Designing a minibinder against a Niastella HTH protein

The target is an HTH araC/xylS-type domain-containing protein from Niastella.

Target sequence: MNKDEPQPEADSANVDLIRSRLNNFMLQQQPFLKPHYKLKDLAEDLQMPLHQLSAFLNKRLGMHFTDYLNQFRIKYCEDLIKNEKPGKINMKDLVAKCGFHNRNTFTTAFKKFTGKTPSDYVRNRLYM

Starting binder sequence: SAMAILDKLAAAAKAGDDKKALKYSKKLKKEFKKMKKSGKLSKDDRDDVKEAIKIVDFILNIYEKKIPPSLERDVKVDLADSMIKSIINQL

Predicted structure:
Amino acid sequence: MNKDEPQPEADSANVDLIRSRLNNFMLQQQPFLKPHYKLKDLAEDLQMPLHQLSAFLNKRLGMHFTDYLNQFRIKYCEDLIKNEKPGKINMKDLVAKCGFHNRNTFTTAFKKFTGKTPSDYVRNRLYM
Amino acid sequence: SAMAILDKLAAAAKAGDDKKALKYSKKLKKEFKKMKKSGKLSKDDRDDVKEAIKIVDFILNIYEKKIPPSLERDVKVDLADSMIKSIINQL
Repeated sequence: MNKDEPQPEADSANVDLIRSRLNNFMLQQQPFLKPHYKLKDLAEDLQMPLHQLSAFLNKRLGMHFTDYLNQFRIKYCEDLIKNEKPGKINMKDLVAKCGFHNRNTFTTAFKKFTGKTPSDYVRNRLYM
Repeated sequence: SAMAILDKLAAAAKAGDDKKALKYSKKLKKEFKKMKKSGKLSKDDRDDVKEAIKIVDFILNIYEKKIPPSLERDVKVDLADSMIKSIINQL
């Protein structure tokens, strides 16, 4: 948490606007499902300067853009798994549907945010 | 507490109990409004609580409009719950 760090007053006002617009955009449009979605694309979609968005993510949320995006992708993936019959889950399909373009990146992100590999996560559903 | 109410909301949503999910969404909004009016919050914390209320309103809209269960609905509620949890943890 960076709430104790001094911030320029103009940046503080913009921080509140950025957070609200970012959260609403993530909830409504779910851009994290687009493969190859970059910080520049998010800045364009929010119609705001790239540097302001970058500063918000790094200083206020303490997250790199890739991790910020992947947290939402993995939450979506968990919901896909919950809504599918355990024996019907296709890993290649999950990778694509969650906005990832390769399995290695997907597996790394999935383990980072859930503590389990995708295979272990799906397997635990089969034997519960 | 706000976290306790959020946990109950998340459990109701997972169980598909829309009546309880609506009930706890209303309770959660009331709890955040109480926190905002307390006069004990820093400006940043008060702004965080204002954002949390907006996200709770997003959840309330889903249940008050009786939007039927679907993957899309569940994802939106889960995402909103995660955002609220992150805000509570920063307070």

All structures and changes in binding described here are computed predictions, unconfirmed by measurement.

What does Met83→Gly do to the starting binder, whose methionine on helix 4 rests against target residues Asn23, Met26, Leu27 and Phe72?

Prediction: The swap is computed to be strongly unfavorable. The candidate has no reliable pose, probably because glycine leaves a largely hydrophobic patch uncovered and loosens the helix.

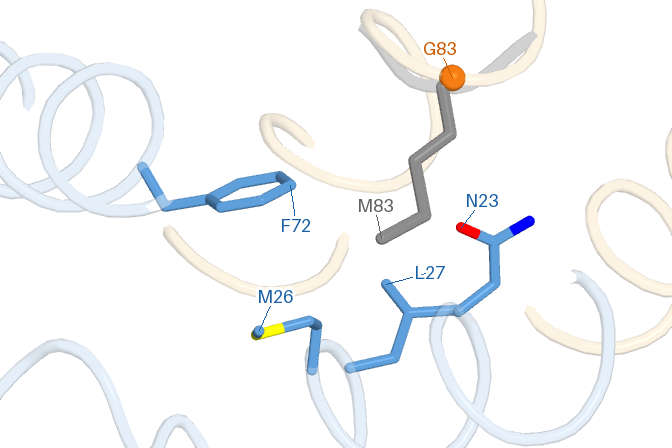
Met83→Gly laid onto the parent's pose, with the old side chain gray, the new residue orange, and target Asn23, Met26, Leu27 and Phe72 blue. Each close-up shows one of several predicted models, with close polar atoms joined by dashes; the text goes by what most predictions agree on, which may be fewer bonds.

How about Asp78→Gly, which removes a helix 4 carboxylate lying against the target's similarly charged Asp79?

Prediction: Predicted affinity is lower, and the binder's placement becomes uncertain. Any relief from repulsion may be outweighed by lost contact and glycine's poor helix propensity.

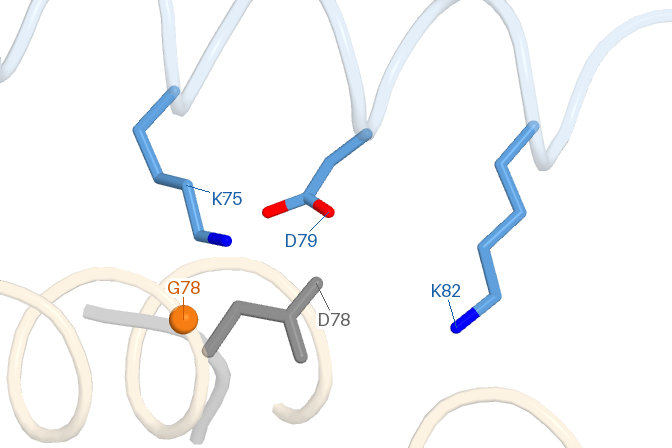
Asp78→Gly with target Lys75, Asp79 and Lys82.

Binder Phe58, on helix 3, leans on target Leu27. What follows from Phe58→Trp?

Prediction: The modelled interaction gets much weaker. No dependable arrangement emerges, so it is only a guess that the larger ring fits poorly.

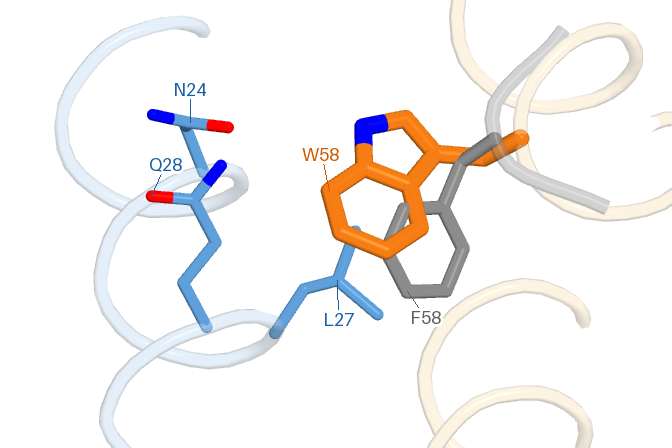
Phe58→Trp with target Asn24, Leu27 and Gln28.

On helix 3, binder Glu51 touches target Arg19 and Ser20 and hydrogen-bonds to Ser20 and Asn23. What does reversing its charge with Glu51→Arg do?

Prediction: This is predicted to be highly deleterious, leaving no trustworthy pose. Arginine cannot accept hydrogen bonds as glutamate does, and it may be repelled by target Arg19.

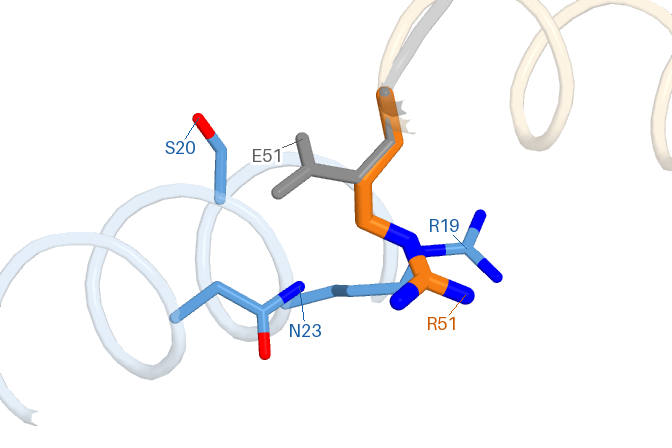
Glu51→Arg laid onto the parent's pose, beside target Arg19, Ser20 and Asn23.

How does Met83→Lys fare, putting a long, positive side chain where methionine meets target Asn23, Met26, Leu27 and Phe72?

Prediction: Predicted affinity is far lower, and the candidate cannot be placed with confidence. Lysine has the reach, but burying its charge among nonpolar residues is probably costly.

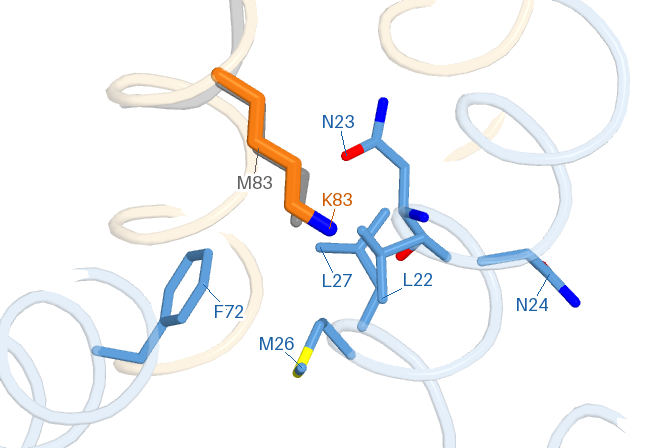
Met83→Lys laid onto the parent's pose, near target Asn23, Met26, Leu27 and Phe72.

Binder Asp48, on helix 3, forms salt bridges with target Lys3, Arg19 and Arg60. What happens when Asp48→Glu lengthens it?

Prediction: The swap is predicted to be about neutral and is not kept. Glutamate bridges to target Arg19 and Arg60 but not Lys3, while binder Leu79 gains contact with target Lys75. The two acids seem roughly interchangeable.

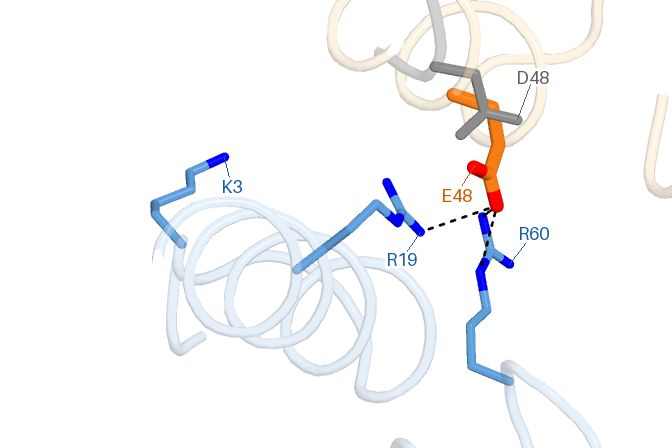
Asp48→Glu with target Lys3, Arg19 and Arg60.

What comes of Ala80→Leu, enlarging a helix 4 residue that only grazes target Leu27?

Prediction: It is computed to be very unfavorable. The complex has no well-defined pose, perhaps because leucine needs more room than this position offers.

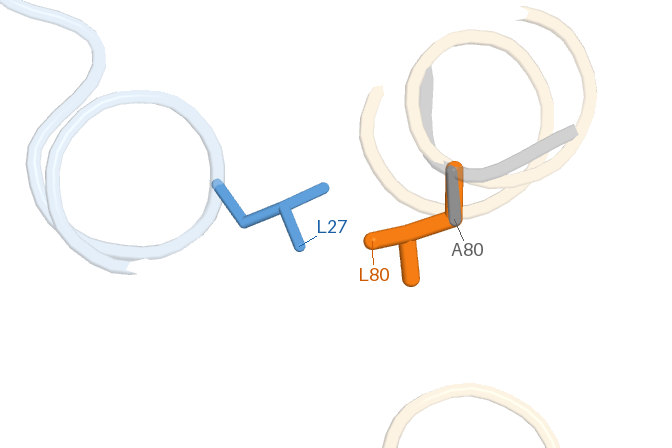
Ala80→Leu laid onto the parent's pose, next to target Leu27.

What if Phe58→Glu replaces the helix 3 ring resting on target Leu27 with an acid?

Prediction: Predicted affinity is about the same, and the parent sequence stays. The binder adopts a different pose, however, with Glu58 touching target Leu126 and hydrogen-bonding to Tyr127. The tie therefore does not show that glutamate suits the original site.

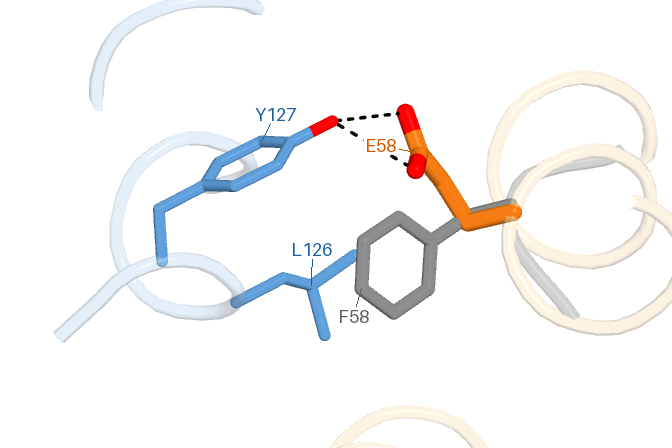
Phe58→Glu with target Leu126 and Tyr127, the parent laid onto the candidate's pose.

How does Met83→Glu play out, bringing a negative charge to methionine's place against target Asn23, Met26, Leu27 and Phe72?

Prediction: The modelled interaction gets far weaker, with no convincing pose. Together with glycine and lysine, this suggests that the position needs nonpolar bulk and tolerates neither charge.

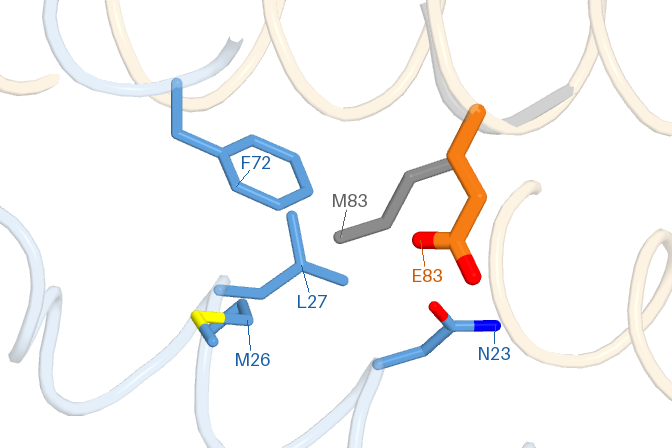
Met83→Glu laid onto the parent's pose, among target Asn23, Met26, Leu27 and Phe72.

What about Asp48→Leu, which trades the helix 3 salt bridges to target Lys3, Arg19 and Arg60 for a hydrophobic side chain?

Prediction: Predicted affinity is much higher, and this candidate becomes the parent sequence. Leu48 lies against target Arg19, and binder Leu79 picks up target Lys75. Exposed salt bridges often yield little net energy because water competes for the charges. Leucine may do more by covering arginine's hydrocarbon stem and stabilizing the helix.

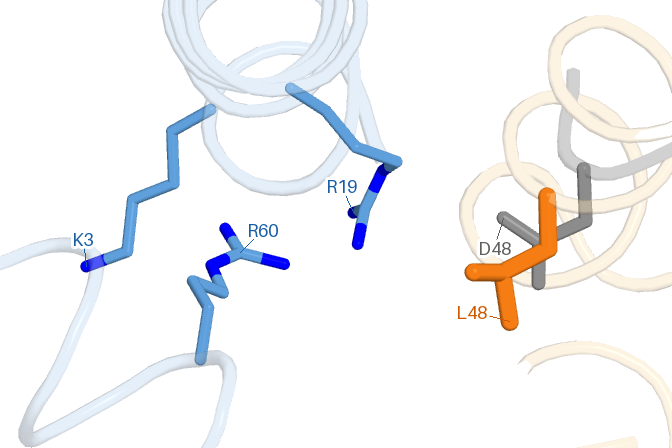
Asp48→Leu with target Lys3, Arg19 and Arg60.

In this parent, Asp74 on helix 4 only brushes target Asp79. What does Asp74→Lys change?

Prediction: The swap is predicted to be beneficial and joins Leu48 in the parent sequence. Lys74 makes no persistent target contact, so contacts do not explain the gain. A more complementary charge near target Asp79 is one possibility.

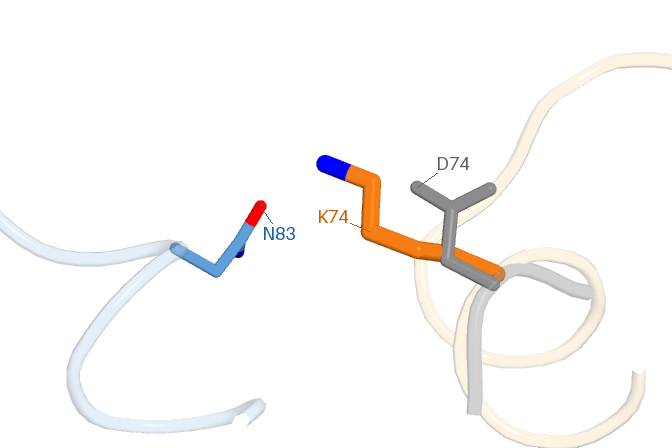
Asp74→Lys with target Asn83.

Binder Leu79, on helix 4, now sits against target Gln30, Phe32 and Lys75. What is the effect of Leu79→Ala?

Prediction: It is computed to be strongly unfavorable. The pose shifts, with Ala79 meeting target Phe32 and Phe72, while binder Leu71 loses target Asn83 and binder Val75 loses target Asp79. Leucine's bulk probably helps seat the whole helix.

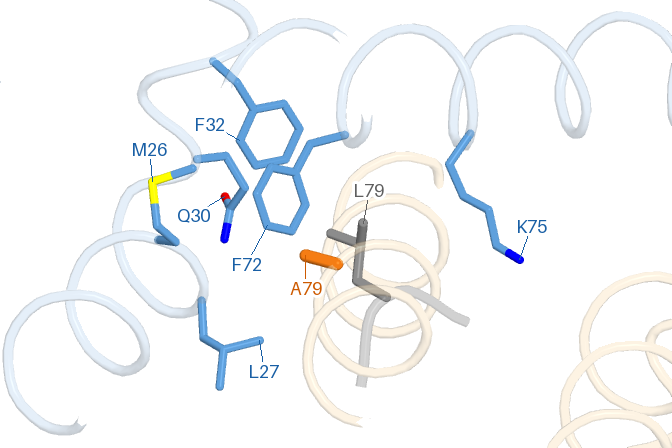
Leu79→Ala with target Gln30, Phe32, Phe72 and Lys75.

How does the binder respond to Phe58→Ile, a branched aliphatic replacement for the ring on target Leu27?

Prediction: Predicted affinity is far lower. Ile58 still touches target Leu27, and binder Asp47, Lys74 and Lys76 even gain contacts with target Ser12, Asn83 and Gln28, respectively. These contacts do not account for the loss, though the isoleucine and tryptophan results together suggest that phenylalanine's shape matters in this pose.

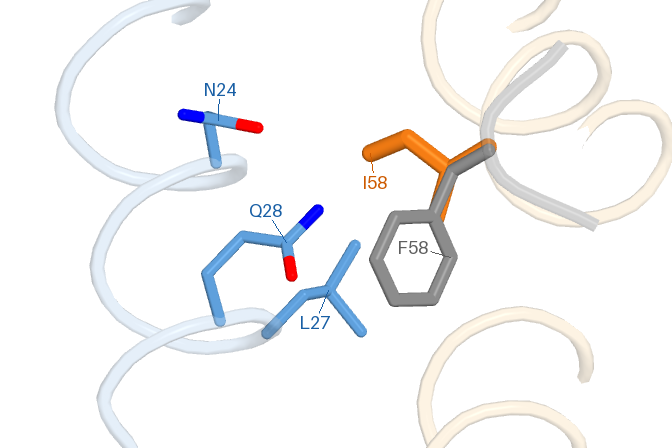
Phe58→Ile with target Asn24, Leu27 and Gln28.

Binder Asp78 still presses against the like charge of target Asp79. What does Asp78→Ser do?

Prediction: The modelled interaction gets stronger, and the swap is carried forward with Leu48 and Lys74. Ser78 hydrogen-bonds to target Lys75 and Asp79. Binder Lys76 gains a hydrogen bond to the backbone of target Gln28 and touches target Gln30, while binder Leu79 exchanges target Lys75 for Leu27. Glycine also removed the charge, so serine's advantage plausibly lies in replacing repulsion with hydrogen bonds.

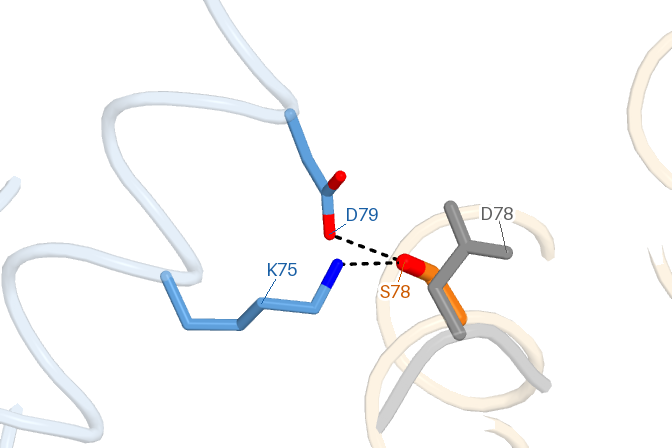
Asp78→Ser with target Lys75 and Asp79.

What results from Glu51→Leu, where the helix 3 glutamate now contacts target Arg19 and Ser20 and hydrogen-bonds to Asn23?

Prediction: The swap is predicted to be deleterious. Leucine touches the same target residues but cannot make the hydrogen bond. As with arginine, losing the carboxylate is the likely cost, even though leucine suits nearby binder position 48.

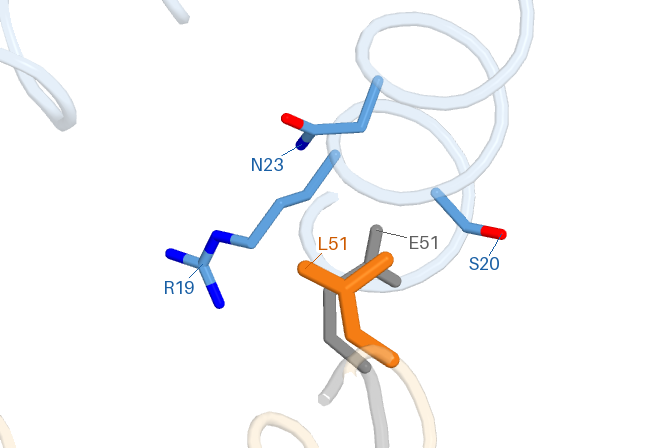
Glu51→Leu with target Arg19, Ser20 and Asn23.

What happens with Ser78→Trp, putting a large ring where the helix 4 serine hydrogen-bonds to target Lys75 and Asp79?

Prediction: The modelled interaction gets much weaker. Trp78 rests on target Lys75 without those hydrogen bonds. Binder Leu71 also loses target Asn83, binder Lys76 its bond to target Gln28, and binder Met83 its contact with target Phe72. The ring probably disturbs the fit along helix 4.

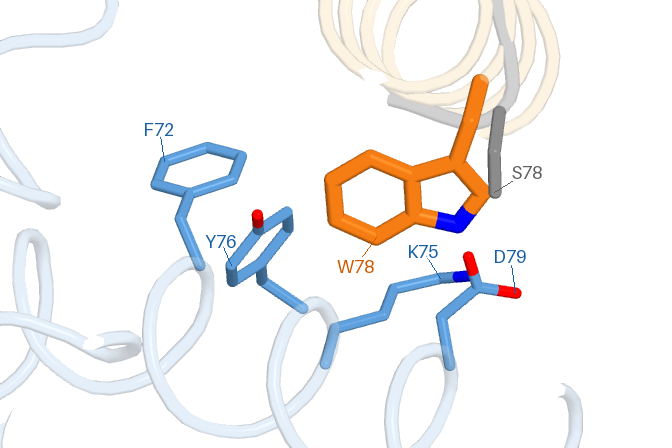
Ser78→Trp with target Phe72, Lys75, Tyr76 and Asp79.

The best design overall carries Asp48→Leu, Asp74→Lys and Asp78→Ser. Its predicted affinity is far higher than the starting binder's, and its interface is modelled with confidence.

Final binder sequence: SAMAILDKLAAAAKAGDDKKALKYSKKLKKEFKKMKKSGKLSKDDRDLVKEAIKIVDFILNIYEKKIPPSLERKVKVSLADSMIKSIINQL

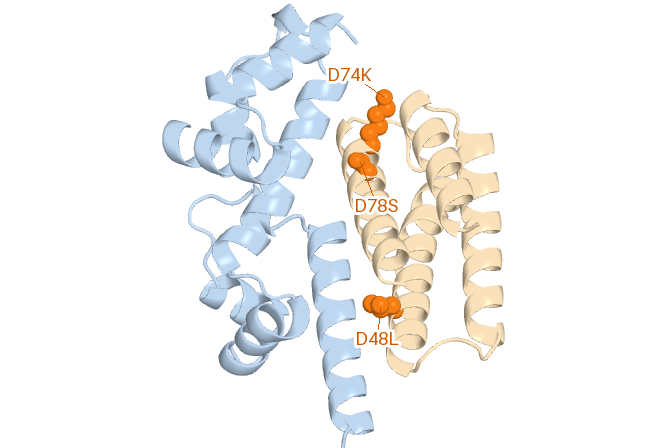
The final complex, with the target pale blue, the binder pale orange, and the changed side chains Leu48, Lys74 and Ser78 as orange spheres.

For this target, the predictions favor a closely fitted hydrophobic center. Binder Met83 covers target Asn23, Leu27 and Phe72, binder Leu79 covers target Leu27, Phe32 and Phe72, and binder Phe58 lies over target Leu27 and Gln28. Binder Leu71 and Val75, neither of which is varied here, extend the packing to target Tyr76, Asp79, Leu80 and Asn83.

Around that center, they favor leucine at binder position 48 against target Arg19, and glutamate at position 51 to hydrogen-bond with target Asn23. Near target Asp79, they prefer a small hydrogen-bonding serine at binder position 78 and lysine at 74, which bonds to target Asn83 in the final model, over the original aspartates. The binder changes to avoid are charge or glycine at 83, shrinking 79, adding bulk at 80, glycine or tryptophan at 78, giving up the carboxylate at 51, and treating other hydrophobic residues as substitutes for Phe58.